# Tuning a nanobody against a CsbD family protein

The target was a CsbD family protein from Kribbella flavida.

Target sequence: MGSWGDRRKERKLIEAIEEAGSQKQKWEGAQKAAREAHGLPGRMTAIKGAADGINRAGRAEKAATKKLEKFYRKQAEKDR

Starting nanobody, numbered sequentially along the chain: QVQLVESGGGSVQAGGSLRLSCAASGVTSNVFTMGWFRQAPGKQREFVAAILLRTDSTYYADSVKGRFTITRDNAKNTMYLQMDSLKPEDTAVYYCNAREYTRSRGLYDYWGQGTQVTVSS

Predicted complex (target, then binder):
Amino acid sequence: MGSWGDRRKERKLIEAIEEAGSQKQKWEGAQKAAREAHGLPGRMTAIKGAADGINRAGRAEKAATKKLEKFYRKQAEKDR
Amino acid sequence: QVQLVESGGGSVQAGGSLRLSCAASGVTSNVFTMGWFRQAPGKQREFVAAILLRTDSTYYADSVKGRFTITRDNAKNTMYLQMDSLKPEDTAVYYCNAREYTRSRGLYDYWGQGTQVTVSS
């Protein structure tokens, strides 16, 4: 076997990173829009909700990245 | 679209050092990993070292840990493999690799044409 690792598992881990990053960007856009919506009812609730979304997506992105790092570390250890 | 060109190979005596370069073009945020593989005649290509581009985390085959160092110069789109304490067992063609992910293709590998490293006696 000349290839490195389980490509299906690697793909799924990378997909999770990409999805979390996309969600984080969506919440960042929502927060910016809410901050600029001066005078509208619910503005502060929207700002806080978007901040919560950013934090959740950020944690998901970091967790998926750590799983990918662990996957690569295991693959490197198997090469003897 | 990604193109990889290796350089820096050659012949050295055991215990010597070489530095390989991989000049890359077309690298986008879709490229998640870059690395080095090697292949000796009649053997399968084996993993040497890799770097995960989003974190700069590095990974090494056990056979090269402590002797080889992978680095990257983002401004020049160039990856390096510093090879110290070379052994005859390191003799091989060394290939630069980039691993790309897109939704349409999934994982896709780009390879350079290779550079020969020969370590004698």
């Amino acid at each position: 076997m000349g290839s490195w690792g389980d490509r299906r598992k690697e793909r799924k881990l990378i997909e999770a990173i990409e999805e979390a990053g996309s969600q984080k960007q969506k919440w960042e856009g929502a927060q910016k829009a809410a901050r600029e919506a001066h005078g509208l009812p619910g503005r502060m609730t929207a700002i806080k909700g978007a901040a919560d979304g950013i934090n959740r997506a950020g944690r998901a992105e970091k967790a998926a990245t750590k799983k990918l790092e662990k996957f690569y570390r295991k693959q490197a250890e198997k090469d003897r | 679209q990604v193109q990889l060109v290796e350089s820096g190979g050659g012949s050295v005596q055991a215990g010597g050092s070489l530095r390989l370069s991989c000049a890359a073009s077309g690298v986008t945020s879709n490229v998640f990993t870059m690395g080095w593989f090697r292949q000796a005649p009649g053997k399968q290509r084996e993993f040497v070292a890799a770097i995960l581009l989003r974190t700069d985390s590095t990974y090494y085959a056990d056979s090269v840990k402590g002797r080889f160092t992978i680095t990257r110069d983002n401004a020049k789109n160039t990856m390096y493999l510093q090879m110290d304490s070379l052994k005859p067992e390191d003799t091989a063609v060394y290939y630069c690799n980039a691993r790309e992910y897109t939704r349409s293709r999934g994982l896709y590998d780009y390879w350079g044409q290779g550079t020969q490293v020969t370590v004698s006696s």

All structures and outcomes described here came from computational prediction, and none was checked by experiment.

## Position 32 in CDR1

The first step changed F to V at position 32, and the nanobody was predicted to bind better. F32 had rested against target residues I14 and E18, whereas the smaller valine reached only I14. Elsewhere, binder T33 traded its hydrogen bond to target Y72 for a packing contact, and binder D62 gained packing and a salt bridge with target R80. The benefit may have come from these wider adjustments, since valine itself added no contact. The V32 variant became the working design.

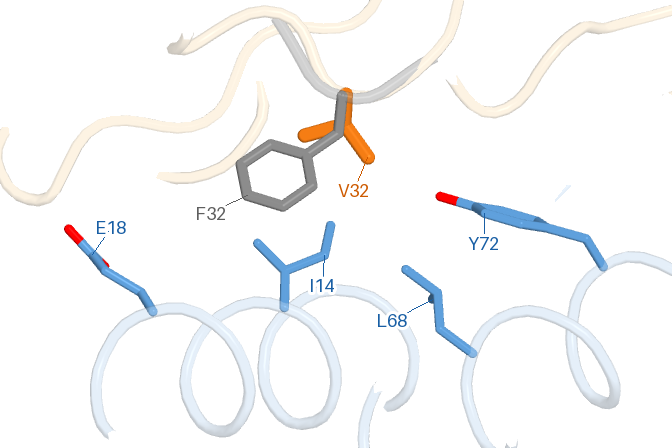
F to V at position 32, with the old side chain in gray, the new one in orange, and target residues I14, E18, L68 and Y72 in blue. Each close-up shows one of several predicted models, with close polar atoms joined by dashes; the discussion ignores those that don't recur across predictions.

## The CDR2 face

The second step combined Y to W at position 59 with Y to D at position 108, and predicted binding was greatly reduced. Y59 had lain against target Y72 and R73, while Y108 had no consistent target contact. The variant could not be placed reliably on the target, leaving no new contacts to inspect. Tryptophan may have been too bulky, or aspartate may have disturbed CDR3, but the two effects could not be separated.

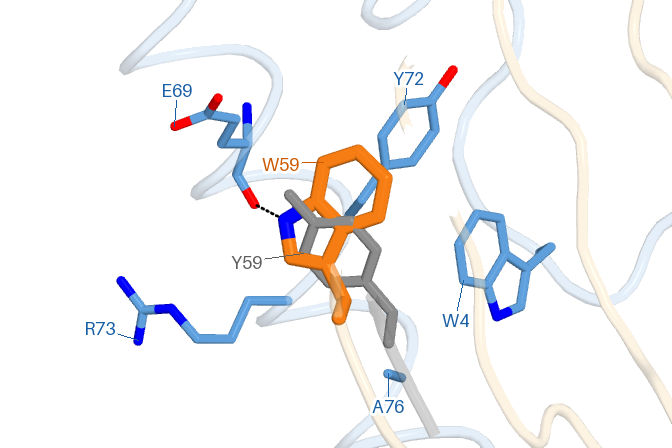
Y to W at position 59, with target W4, E69, Y72, R73 and A76.

Next came A to D at position 50 together with R to F at position 54, a pair predicted to be severely damaging. A50 had touched target W4, and R54 had packed against target I17 and T65 while forming a salt bridge with E61. No dependable binding arrangement emerged. Placing a charge against a tryptophan ring and removing a salt bridge were both plausible causes.

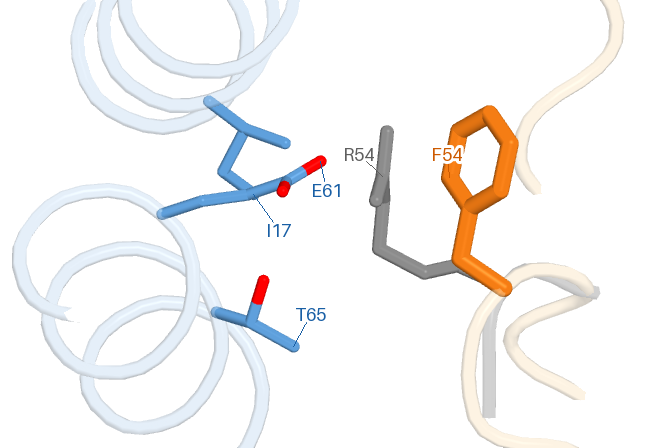
R to F at position 54, overlaid on the earlier design's pose, with target I17, E61 and T65.

With R to T at position 54 and R to Y at position 103, the modelled interface deteriorated sharply, and the nanobody's placement was uncertain. Threonine, short and neutral, could not have kept the salt bridge to target E61, whereas R103 had no regular partner on the target. That suggested a role for R54, although it was never mutated alone.

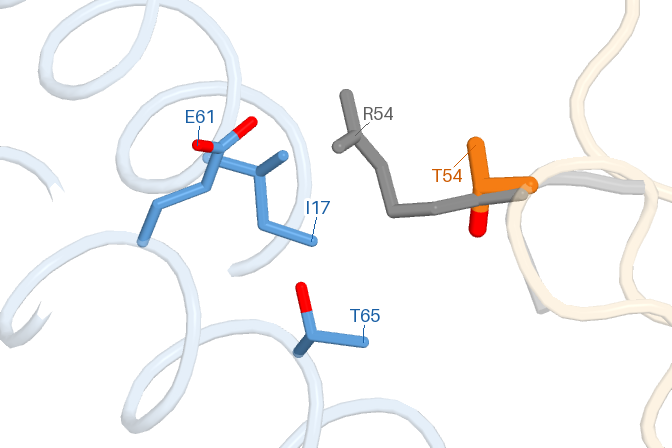
R to T at position 54, with target I17, E61 and T65.

The fifth step, A to S at position 50, was predicted to impair binding greatly, and it gave no trustworthy complex. Serine adds only a hydroxyl group to alanine, so the spot against target W4 probably had little room or little tolerance for polarity. The working design still carried only the mutation to V32.

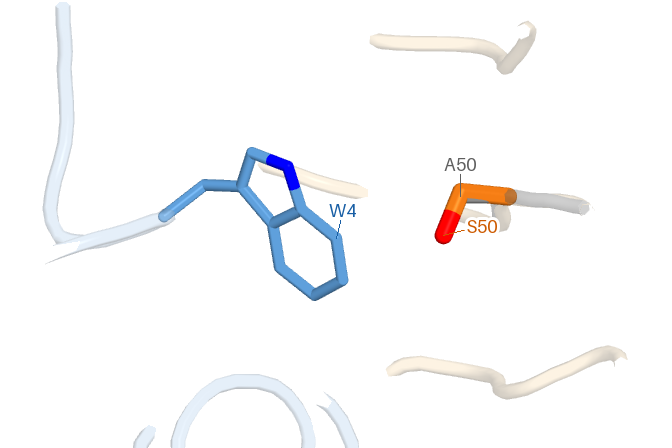
A to S at position 50, overlaid on the earlier design's pose, with target W4.

## CDR3 and position 59

Changing L to I at position 107 left predicted binding essentially unchanged. Leucine had packed against target R7, E10 and R11, charged residues whose side chains also offer stretches of hydrocarbon. Isoleucine kept E10 and R11 and exchanged R7 for I14, while binder L52 lost contact with target L68. These shifts seemed to balance, and the working design kept leucine.

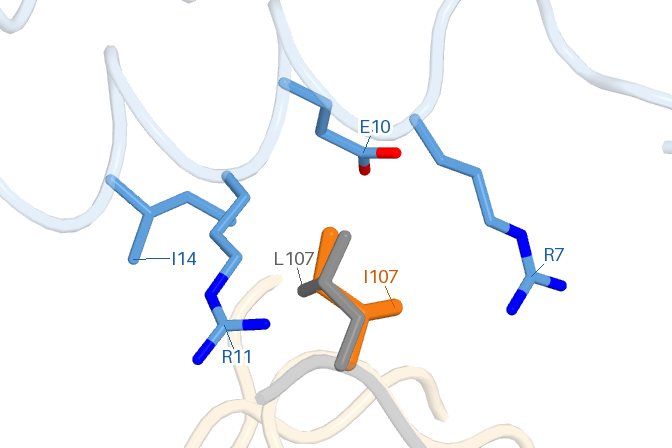
L to I at position 107, with target R7, E10, R11 and I14.

The seventh step changed R to M at position 99, and this variant was predicted to bind far worse. R99 had mixed surroundings, forming a salt bridge with target E10 while lying near the positive charge of target R7. Neutral methionine removed both attraction and repulsion, and no reliable pose remained. In this design, the salt bridge may have been worth more than the repulsion cost.

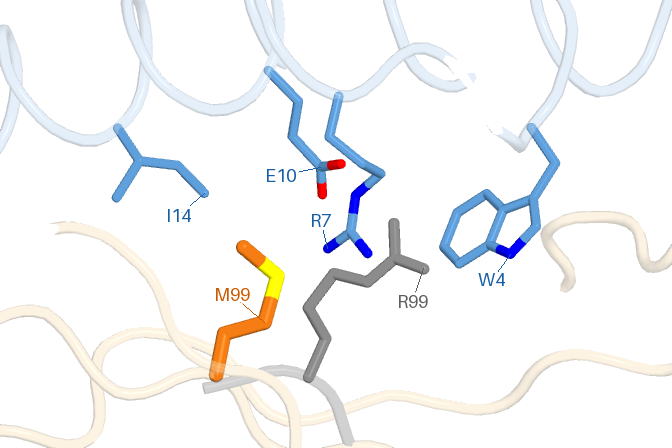
R to M at position 99, with target W4, R7, E10 and I14.

Predicted binding fell steeply with L to V at position 107, and the complex was too uncertain to interpret. Valine is branched like isoleucine but has one carbon fewer, so it may have been too short to cover the surface formed by target R7, E10 and R11.

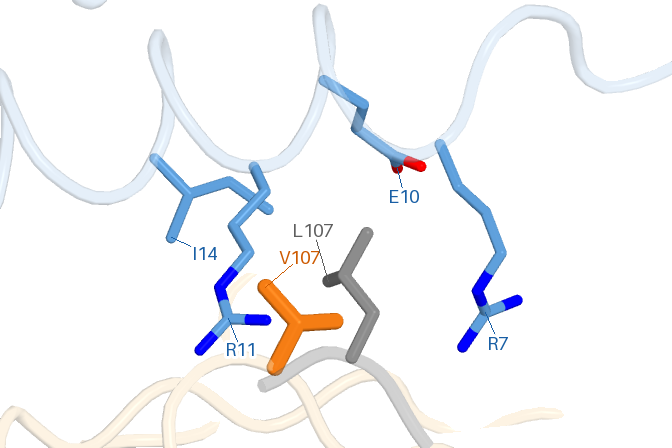
L to V at position 107, with target R7, E10, R11 and I14.

The ninth step, Y to R at position 59, was predicted to be highly damaging. It removed the ring that had rested on target Y72 and R73 and introduced a positive charge near R73. Either change could have explained the loss, but there was no credible pose in which to check.

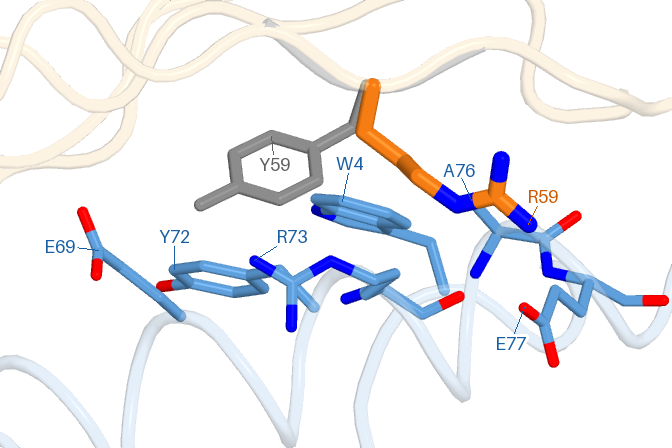
Y to R at position 59, overlaid on the earlier design's pose, with target W4, E69, Y72, R73, A76 and E77.

Pairing Y to N at position 59 with L to Q at position 107 also greatly reduced predicted binding. Polar amides replaced two packing side chains, one facing target Y72 and R73 and the other facing R7, E10 and R11. The nanobody had no well-defined placement, and either mutation might have been responsible. The working design stayed as it was.

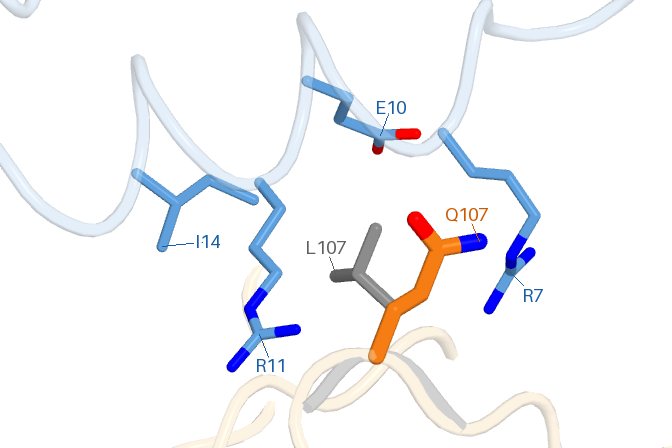
L to Q at position 107, overlaid on the earlier design's pose, with target R7, E10, R11 and I14.

## CDR1 and CDR3 around target I14

The eleventh step joined V to W at position 32 with L to I at position 107, and the modelled interface improved. Where valine had touched only target I14, tryptophan spread across I14, I17, E18 and L68, linking two helical stretches. I107 kept leucine's three partners, while binder R54 lost its packing against target I17 and T65.

The broad tryptophan ring was the likelier source of the gain, since isoleucine alone had been neutral, but W32 was never tested separately. Size alone could not explain position 32 either, because valine had outperformed the larger phenylalanine. Both mutations entered the working design.

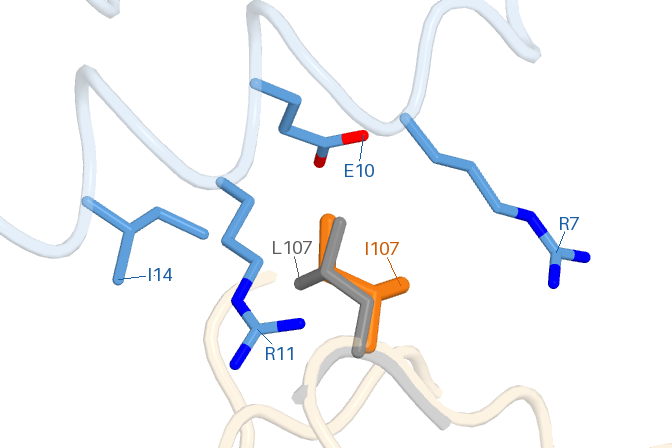
L to I at position 107, made alongside V to W at position 32, with target R7, E10, R11 and I14.

The next step repeated R to M at position 99, and this time it was predicted to be advantageous. Arginine had formed a hydrogen bond to the backbone of target W4 and a salt bridge with E10, still close to R7. Methionine only grazed target R7, E10, I14 and Y72, so added packing hardly explained the gain.

Perhaps, with W32 and I107 present, the interface no longer depended on arginine's polar bonds and could profit from losing the repulsion. The same mutation had thus given opposite results in two backgrounds. M99 was carried forward.

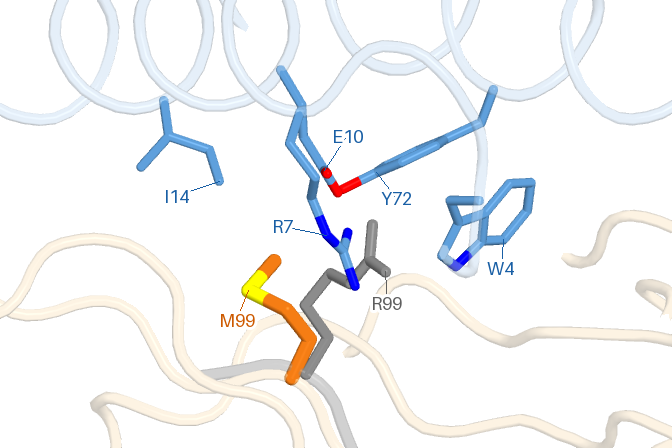
R to M at position 99, with target W4, R7, E10, I14 and Y72.

N to S at position 30 was predicted to be tolerated, with no real change in binding. Neither residue made a lasting contact with the target. Binder D62 gained a backbone hydrogen bond with target D79, and binder Y59 lost its contact with target W4. The working design retained N30.

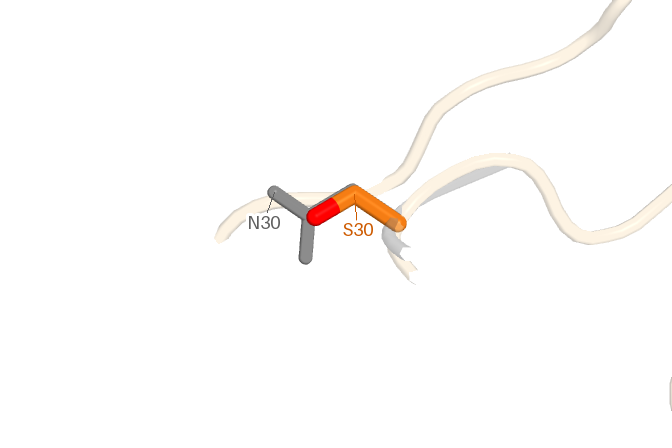
N to S at position 30, with no target residue near enough to be drawn.

After M to L at position 99, the nanobody was predicted to bind much worse and could not be positioned with confidence. Methionine's light contacts with target R7, E10, I14 and Y72 did not explain so large an effect. One possibility was that the site accepted flexible chains such as methionine and arginine but not leucine, which branches closer to the backbone.

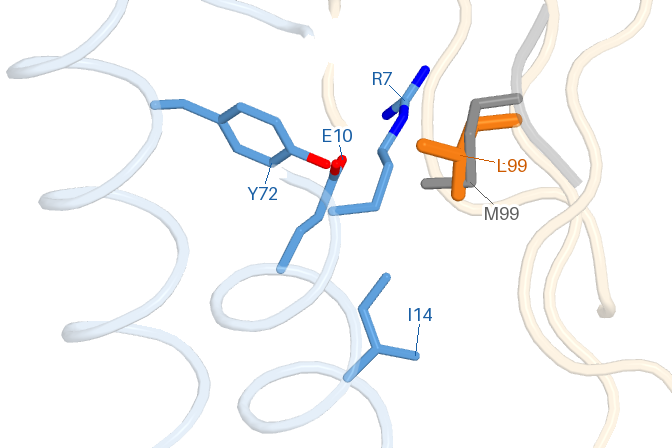
M to L at position 99, with target R7, E10, I14 and Y72.

G to D at position 106 was predicted to impair binding severely, leaving no convincing pose. Glycine had only brushed target R11. Although aspartate might seem a natural partner for that arginine, glycine permits backbone shapes that other residues adopt poorly, and CDR3 may have needed one. The working design kept both M99 and G106.

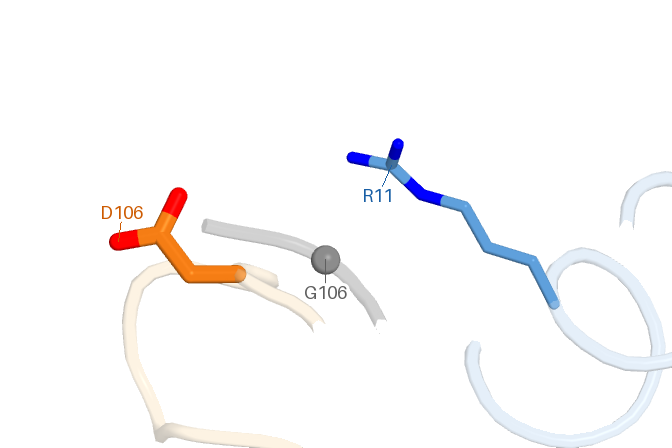
G to D at position 106, overlaid on the earlier design's pose, with target R11.

## Position 59 beside target Y72

Predicted binding stayed about the same with Y to F at position 59. Phenylalanine preserved the packing against target E69, Y72 and R73 but lost W4, while binder L52 gained contact with target E69. The hydroxyl group therefore appeared dispensable as long as the six-membered ring remained. The mutation was not adopted.

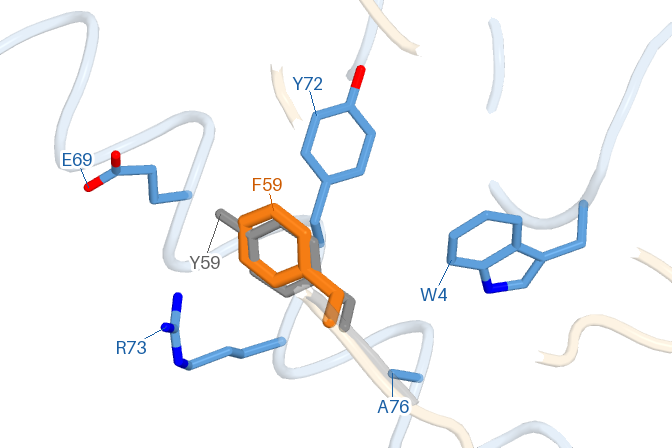
Y to F at position 59, with target W4, E69, Y72, R73 and A76.

## The whole interface

The best design came from the twelfth step and differed from the start by F to W at position 32, R to M at position 99 and L to I at position 107. It was predicted to bind far better than the starting nanobody, with moderate confidence in the modelled interface.

Final sequence: QVQLVESGGGSVQAGGSLRLSCAASGVTSNVWTMGWFRQAPGKQREFVAAILLRTDSTYYADSVKGRFTITRDNAKNTMYLQMDSLKPEDTAVYYCNAMEYTRSRGIYDYWGQGTQVTVSS

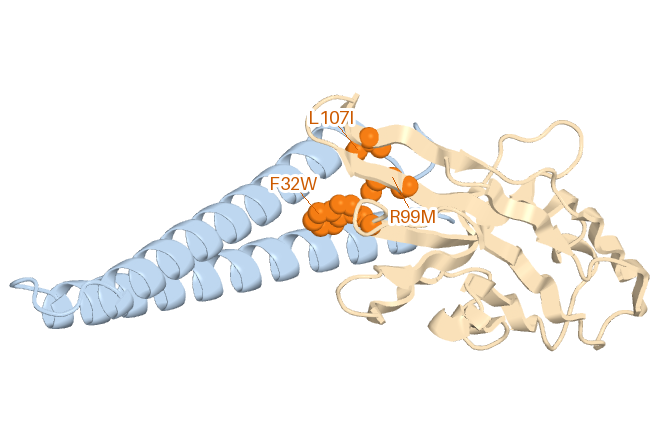
The final complex, with the target in pale blue, the binder in pale orange and the side chains that differ from the start as orange spheres.

Along the target helix running from R7 to E18, the predictions favored broad packing: binder W32 over I14, I17 and E18, Y101 over R11, I14, E15 and E18, and isoleucine or leucine at position 107, with D109 pairing with target R7. Methionine was preferred at position 99, but only with W32 and I107 in place.

Across the rest of the site, they favored tyrosine or phenylalanine at binder position 59 against target Y72 and R73, and a small alanine at position 50, which joined binder F37 and F47 around target W4. Binder T55 and S57 supplied hydrogen bonds to target E69, although neither was varied.

The predictions argued against serine at binder position 50, arginine at 59, leucine at 99, aspartate at 106 and valine at 107. Replacing R54, or introducing D50, W59, N59 or Q107, also looked risky, though that evidence came only from paired mutations.